# Side-chain swaps in a nanobody designed against a DUF86 protein

The target was a DUF86 domain-containing protein from Pseudomonadota.

Target sequence: MTSLDELRLSDFLQHILDAIERCQRYTSGMDEARFCDDEKTQDAQDAVIRTFEIIGEASNNITKRFPDFAGEHPEIPWRMAIGMRNMLAHGYFTLNLSAIWTTIHRDLPSLHRNLRVLADLIDNQA

Starting nanobody, numbered sequentially along the chain: QVQLQESGGGLVQPGGSLRLSCAASGDVREIHIAGWYRQAPGHQRELVAVKIEFFEPSYTESVKGRFTISRDNARKMVYLQMNSLKPEDTAVYYCNAEIALPSGNPFDEYDYWGQGTQVTVSS

Here is the predicted structure of the unmutated complex.
Amino acid sequence: MTSLDELRLSDFLQHILDAIERCQRYTSGMDEARFCDDEKTQDAQDAVIRTFEIIGEASNNITKRFPDFAGEHPEIPWRMAIGMRNMLAHGYFTLNLSAIWTTIHRDLPSLHRNLRVLADLIDNQA
Amino acid sequence: QVQLQESGGGLVQPGGSLRLSCAASGDVREIHIAGWYRQAPGHQRELVAVKIEFFEPSYTESVKGRFTISRDNARKMVYLQMNSLKPEDTAVYYCNAEIALPSGNPFDEYDYWGQGTQVTVSS
């Protein structure tokens, strides 16, 4: 893997990490009922949708451009992360905000932890 | 080549049930995303139900609690169980799937559509 490839991979990983952190800030202090209330929280919902697009798109780029790296790290649920972008493409956000809430609170914390480890490893090898 | 074929449509009375099946034939490793769409005359095709791997199924509001999407990767099948059918459910129903193939990049998925099956709920 070249030095330029390592910078590109590190950028994609950092985009995912930053998007997860923003997603957590946008929903800070809410519960599920408040998040799902379109009249009071539409700005937070729209912001979360954008973070899901970023997470999914960056994950897709990693798997397409660095397939050996993705294959070496099965602890990362790459298909799930890419699926977050597919939620938008298939209109999932308009159908099930509760499932979005579940993804934020059940799945994103472990994704962030595992990707932070990988990002730190790549940065230390540089 | 992968092909999707729906079956199980037909004429049913209001309150009745149908189970739609969608068979994926050809070289299929896994069905990663399964969906059902419907189109009534004079309307655009609309999403009815979708199951994305790792995520809970999602349904359009008018069918929640009445319809259930499922998939069976061992048999390469996608299903839509439709209960408490209403005349408003009358439409052509289309199976959609994103499918991983046995060869190539394991993260690649390819999109396929069935030909559609008519569901008519008489009144």
């Amino acid at each position: 893997m070249t030095s330029l490839d390592e910078l590109r991979l590190s950028d994609f990983l950092q985009h995912i990490l930053d998007a997860i952190e923003r997603c957590q800030r946008y929903t800070s202090g809410m519960d599920e009922a408040r998040f799902c209330d379109d009249e009071k929280t539409q700005d937070a919902q729209d912001a979360v949708i954008r973070t899901f697009e970023i997470i999914g798109e960056a994950s897709n780029n990693i798997t397409k451009r660095f397939p050996d790296f993705a294959g070496e790290h099965p602890e990362i649920p790459w298909r799930m992360a890419i699926g977050m972008r597919n939620m938008l493409a298939h209109g999932y956000f308009t159908l099930n905000l509760s499932a979005i809430w579940t993804t934020i609170h059940r799945d994103l914390p472990s994704l962030h932890r595992n990707l932070r480890v990988l990002a730190d490893l790549i940065d230390n090898q540089a | 080549q992968v092909q999707l074929q729906e079956s199980g449509g037909g004429l049913v009375q209001p309150g009745g049930s149908l189970r739609l099946s969608c068979a994926a034939s050809g070289d299929v490793r896994e069905i990663h995303i399964a969906g059902w769409y419907r189109q009534a005359p004079g309307h655009q095709r609309e999403l009815v139900a979708v199951k994305i791997e790792f995520f809970e199924p999602s349904y359009t509001e008018s069918v929640k609690g009445r319809f259930t999407i499922s998939r069976d990767n061992a048999r390469k099948m996608v299903y839509l169980q439709m209960n408490s059918l209403k005349p408003e459910d009358t439409a052509v129903y289309y199976c959609n799937a994103e499918i991983a193939l046995p060869s190539g990049n394991p993260f690649d998925e390819y999109d396929y559509w069935g030909q559609g099956t008519q569901v008519t709920v008489s009144s």

All structures and changes in binding described here were computed, and none was measured in the laboratory.

## 1. Y59F+E109R

In the starting design, the first reference, Tyr59 of CDR2 grazed the target's Leu95, and Glu109 of CDR3 grazed its Asn86. Binding after Y59F+E109R was predicted to be weaker. The variant could not be placed reliably on the target. Such marginal contacts explain little, although reversing the charge at 109 may have been unfavorable near the target's Arg79.

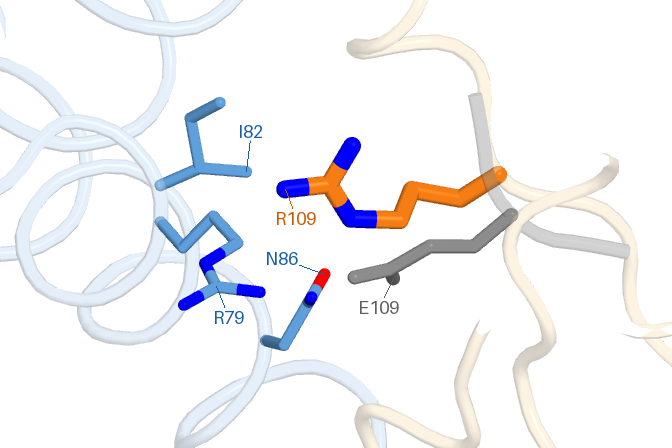
E109R near the target's Arg79, Ile82 and Asn86, with the old side chain gray, the new one orange and target residues blue. Here and below, any dashes link polar atoms that lie close in one sampled model; the text goes by what most predictions agree on, which may be fewer bonds.

## 2. S58P+N105D

Ser58 of CDR2 rested against the target's Tyr92 and Leu95, while Asn105 of CDR3 brushed its Thr63 and Pro67. The predicted verdict on S58P+N105D was an impaired binder, with no dependable pose. Proline removes a hydroxyl and constrains the backbone, which may have disturbed CDR2, but its effect could not be separated from that of the aspartate.

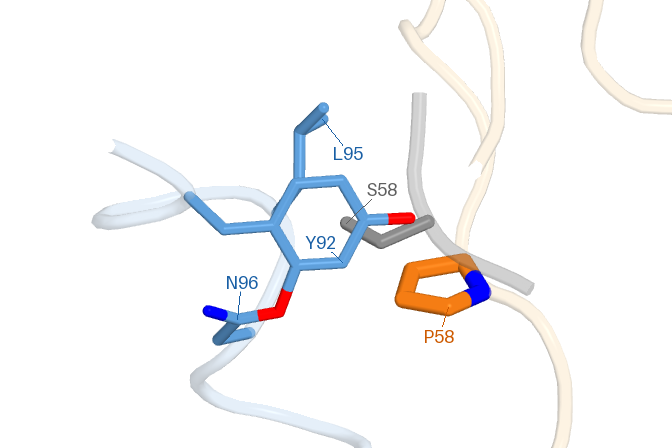
S58P with the target's Tyr92, Leu95 and Asn96.

## 3. E53Y+F54H

These CDR2 neighbors both met the target's Arg79: Glu53 through a salt bridge, and Phe54 by lying against it and Met80. Under E53Y+F54H, predicted binding was worse, and the arrangement of the complex was uncertain. Tyrosine cannot supply the negative charge, and histidine is smaller and more polar than phenylalanine, so both holds on the arginine may have loosened.

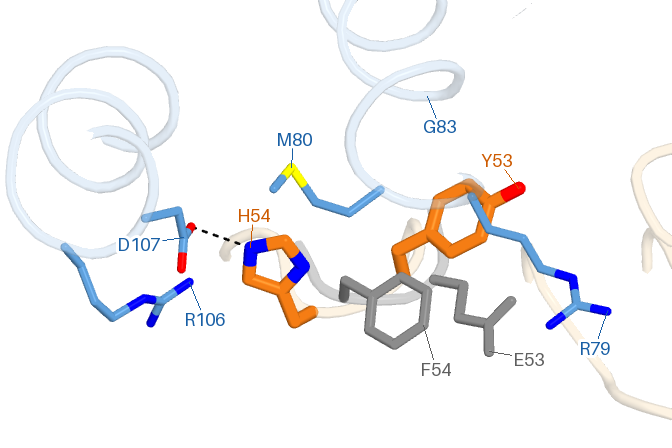
E53Y+F54H beside the target's Arg79, Met80 and Gly83.

## 4. F55L+D108S

Phe55 of CDR2 covered a largely nonpolar patch formed by the target's Met80, Gly83, Met84, Met87 and Thr103. Asp108 of CDR3 made a salt bridge with the target's Lys64. Binding after F55L+D108S was expected to be weaker, and no credible pose emerged. Leucine offers less surface than an aromatic ring and serine lacks a charge, so either swap could have been responsible.

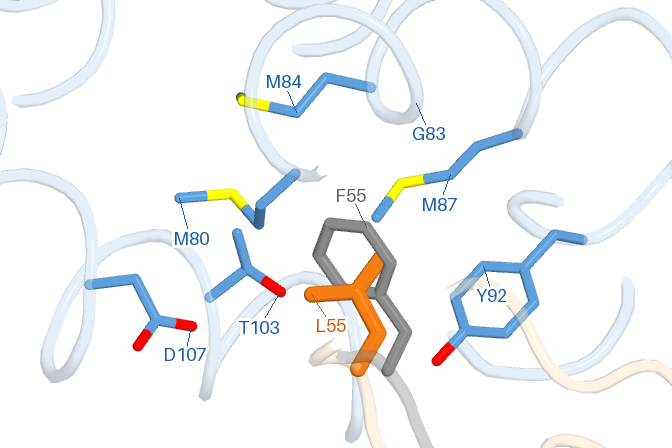
F55L among the target's Met80, Gly83, Met84, Met87 and Thr103.

## 5. N96H+E98K

In CDR3, Asn96 had no persistent contact with the target, and Glu98 was hydrogen-bonded to the target's His90. The N96H+E98K variant was predicted to be an improved binder and became the reference. His96 now lightly touched His90, while Lys98 grazed both that residue and the target's Asn86. The glutamate's hydrogen bond thus appeared dispensable, but these faint new contacts did not explain the gain.

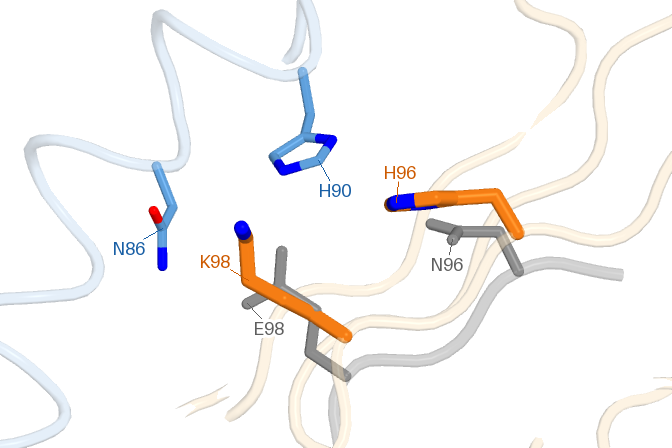
N96H+E98K with the target's Asn86 and His90.

## 6. F55L+F107L

Phe55 still occupied the target's methionine-rich patch, and Phe107 of CDR3 lay against its Thr63, Ala70, Trp78 and Arg79. Under F55L+F107L, modelled binding was far worse, without a trustworthy pose. This second setback involving Leu55 suggested that the patch needed the broad phenyl ring, although the swap at 107 may have contributed.

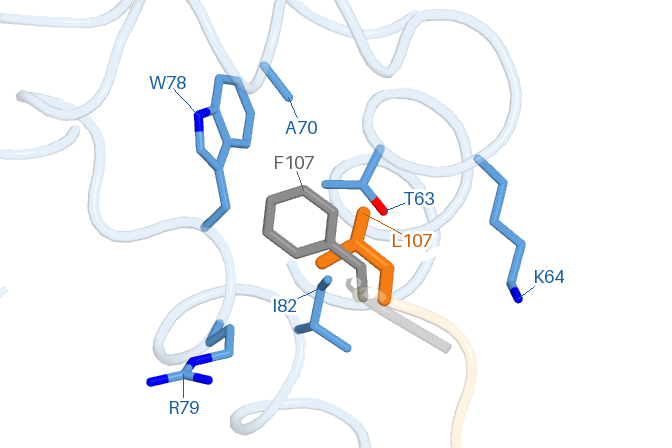
F107L, with the variant laid onto the reference pose, near the target's Thr63, Ala70, Trp78 and Arg79.

## 7. F54M+K98N

The binder's Phe54 leaned on the target's Arg79 and Met80, whereas Lys98 only skimmed its Asn86 and His90. Binding after F54M+K98N was predicted to be much weaker, and the binder's position was unresolved. Methionine is hydrophobic but has no flat face to lay against an arginine. That loss, or the shorter, uncharged side chain at 98, could account for the result.

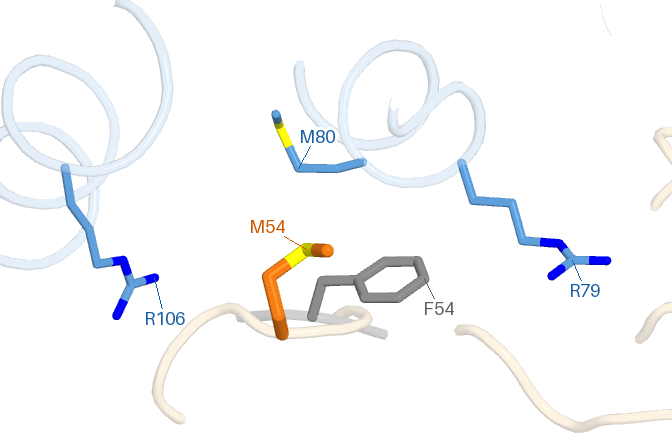
F54M next to the target's Arg79, Met80 and Arg106.

## 8. I33A+I52V

Ile33 of CDR1 pressed against the target's Asn86, and Ile52 of CDR2 against its Asn86 and Met87. The predictions rated I33A+I52V a greatly improved binder, and it became the reference, retaining His96 and Lys98.

Val52 kept the isoleucine's partners, while Ala33 merely grazed the target's Asn86 and Tyr92. The larger changes lay elsewhere. The backbone of the binder's Gly35 gained a hydrogen bond to Tyr92, and framework residue Tyr37 packed against that tyrosine and hydrogen-bonded to the backbone of the target's His90. In CDR3, Asn105 lost a hydrogen bond to the target's Thr63 backbone, and Phe107 left its Ala70 and Trp78. Together, the smaller side chains probably let the target's His90–Tyr92 segment settle closer to the body of the nanobody.

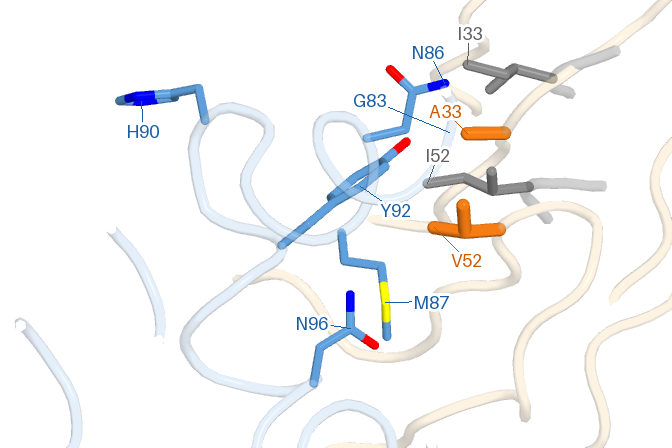
I33A+I52V with the target's Asn86, Met87, His90 and Tyr92.

## 9. G35V+F54L

Gly35 of CDR1 made the backbone hydrogen bond to the target's Tyr92, and Phe54 remained against its Arg79 and Met80. Under G35V+F54L, expected binding was far worse, and no convincing complex was obtained. A branched side chain at 35 may have crowded out the tyrosine, while leucine, like methionine before it, removed the aromatic ring at 54.

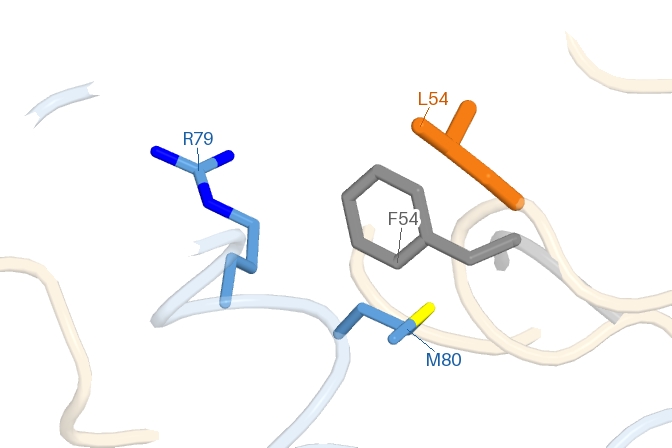
F54L beside the target's Arg79 and Met80.

## 10. F55Y+K98M

In this reference, Phe55 spanned the target's nonpolar patch, and Lys98 lay along its Asn86 and Ala89. Binding after F55Y+K98M was computed to be much weaker.

Tyr55 hydrogen-bonded to the target's Thr103 but kept its packing only with Met87, and Met98 retained only Asn86. The binder also lost the Gly35 and Tyr37 contacts with the target's Tyr92, and a salt bridge from Glu30 to its Arg79. New contacts through the binder's His32, Phe54 and Asn105 did not compensate. Accommodating the hydroxyl may have displaced the ring and shifted the whole binder, though Met98 could share the blame.

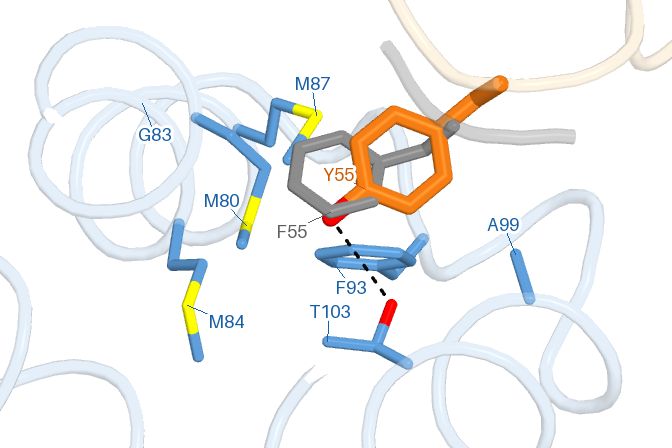
F55Y among the target's Met80, Met84, Met87 and Thr103.

## 11. Y59Q+N105E

The binder's Tyr59 had only a glancing contact with the target's Leu95, and Asn105 rested on its Lys64. Y59Q+N105E was predicted to give a roughly equivalent binder, so the reference was kept. Gln59 still grazed Leu95, Glu105 brushed Lys64 without forming a salt bridge, and the binder's Glu56 gained contact with the target's Ala99. Both swapped positions seemed peripheral, and placing an acid near a lysine brought no evident benefit.

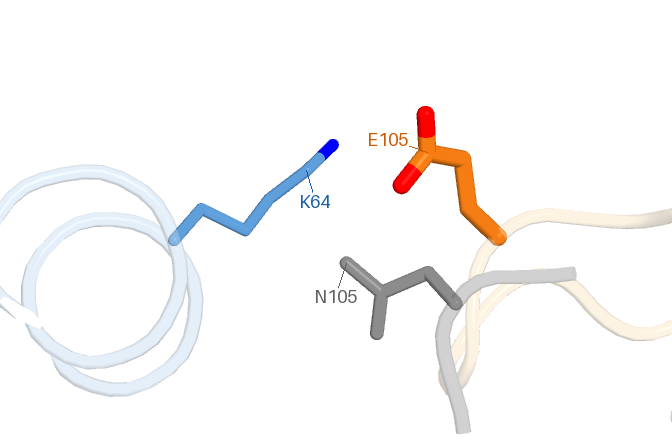
N105E and the target's Lys64.

## 12. E53Y+F55N

The binder's Glu53 was paired with the target's Arg79, and Phe55 sat on the patch around its Met84. Under E53Y+F55N, predicted binding was far worse, with no well-defined pose. The variant gave up the charge pair and presented a small polar amide to methionines, probably weakening adjacent anchors at once.

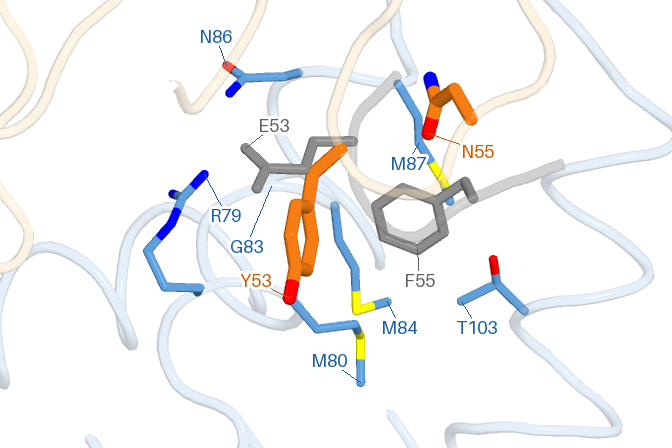
E53Y+F55N with the target's Arg79, Met80, Met84 and Met87.

## 13. A33T+A34V

In CDR1, Ala33 lightly touched the target's Asn86 and Tyr92, and Ala34 just reached Tyr92. Binding after A33T+A34V was expected to be much weaker.

Neither new residue held a lasting contact. Gly35 and Tyr37 lost the target's Tyr92, and Tyr37 exchanged its hydrogen bond to the His90 backbone for one to that residue's side chain. The binder's His32 and Val52 picked up the target's Arg79 and Gly83, respectively. The added branching apparently undid the close approach seen after I33A+I52V, suggesting that the alanines were useful for the room they left.

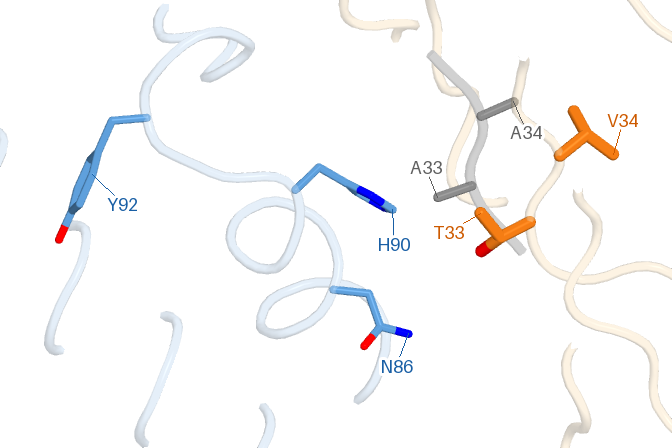
A33T+A34V near the target's Asn86, His90 and Tyr92.

## 14. F107G+E109D

In CDR3, Phe107 lay against the target's Thr63, Arg79 and Ile82, and Glu109 hydrogen-bonded to its Asn86. The F107G+E109D variant was modelled as an improved binder and became the reference.

Gly107 gave up the ring's packing but made a backbone hydrogen bond to the target's Arg85, and the shorter Asp109 kept the bond to Asn86. Glycine's flexibility and lack of bulk may have let the loop's backbone approach the target, which leucine would not have allowed as readily. The share owed to each swap remained unknown.

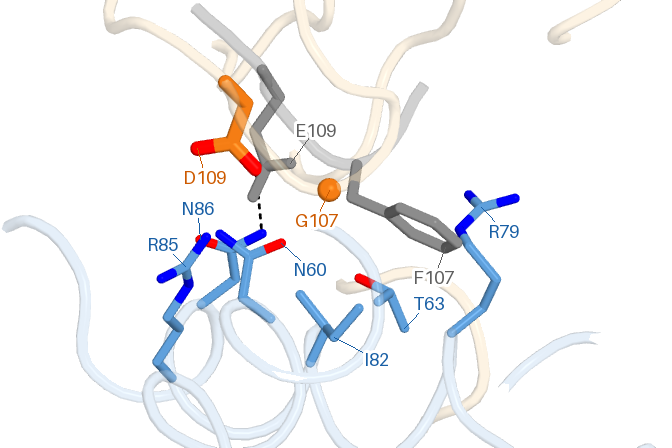
F107G+E109D with the target's Thr63, Ile82, Arg85 and Asn86.

## 15. A34P+K98Y

The binder's Ala34 skimmed the target's Tyr92, while Lys98 packed along its Asn86 and Ala89. Under A34P+K98Y, computed binding was far worse, and the variant had no reliable placement. Proline may have distorted the backbone next to Gly35, or the tyrosine may have been too bulky for the space the lysine occupied.

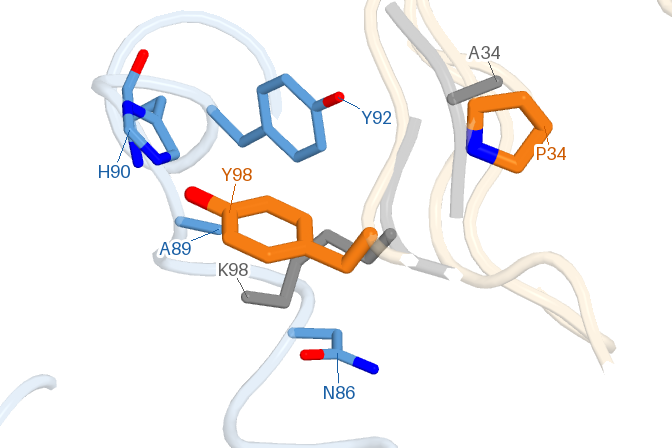
A34P+K98Y, with the variant laid onto the reference pose, near the target's Asn86, Ala89, His90 and Tyr92.

## The final design and the target's preferences

The best design was variant 14, carrying I33A+I52V+N96H+E98K+F107G+E109D. Its interface was modelled with confidence, and its predicted binding was far stronger than that of the starting nanobody.

Final sequence: QVQLQESGGGLVQPGGSLRLSCAASGDVREIHAAGWYRQAPGHQRELVAVKVEFFEPSYTESVKGRFTISRDNARKMVYLQMNSLKPEDTAVYYCHAKIALPSGNPGDDYDYWGQGTQVTVSS

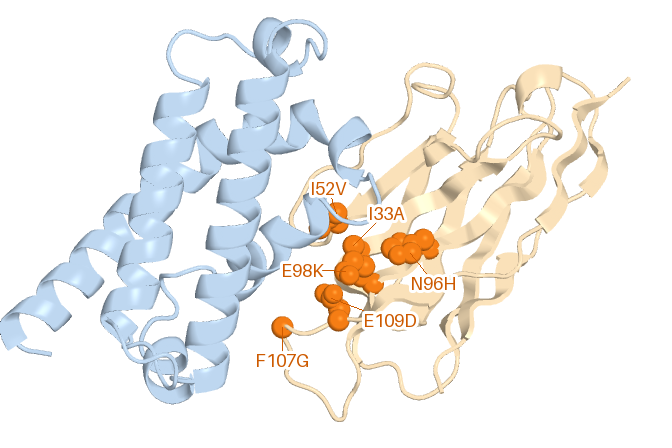
The final complex, with the target pale blue, the binder pale orange and side chains that differ from the start as orange spheres.

The predictions favored a CDR2 with phenylalanine at 55 on the target's methionine-rich patch, phenylalanine at 54 against its Arg79 and Met80, and glutamate at 53, which joined Glu30 in pairing with Arg79. They also favored small residues at 33 to 35 and valine at 52, apparently letting the target's His90 and Tyr92 meet the binder's Tyr37 and His96, with Leu47 and Val50 also supporting Tyr92. Nearby, the binder's Ser58 hydrogen-bonded to the target's Leu95 backbone and Asn96.

In CDR3, the preferred pattern was a long lysine at 98 along the target's Asn86 and Ala89, glycine at 107 beside its Arg85, and aspartates at 108, 109 and 111 facing its Lys64, Asn86 and His90, respectively. Positions 59 and 105 tolerated glutamine and glutamate.

Since every swap was made as part of a pair, these assignments remained inferences. Within that limit, the predictions argued against replacing either CDR2 phenylalanine, removing the charges at 53, 98 or 108, reversing the charge at 109, introducing proline at 34 or 58, or adding bulk at 33 to 35.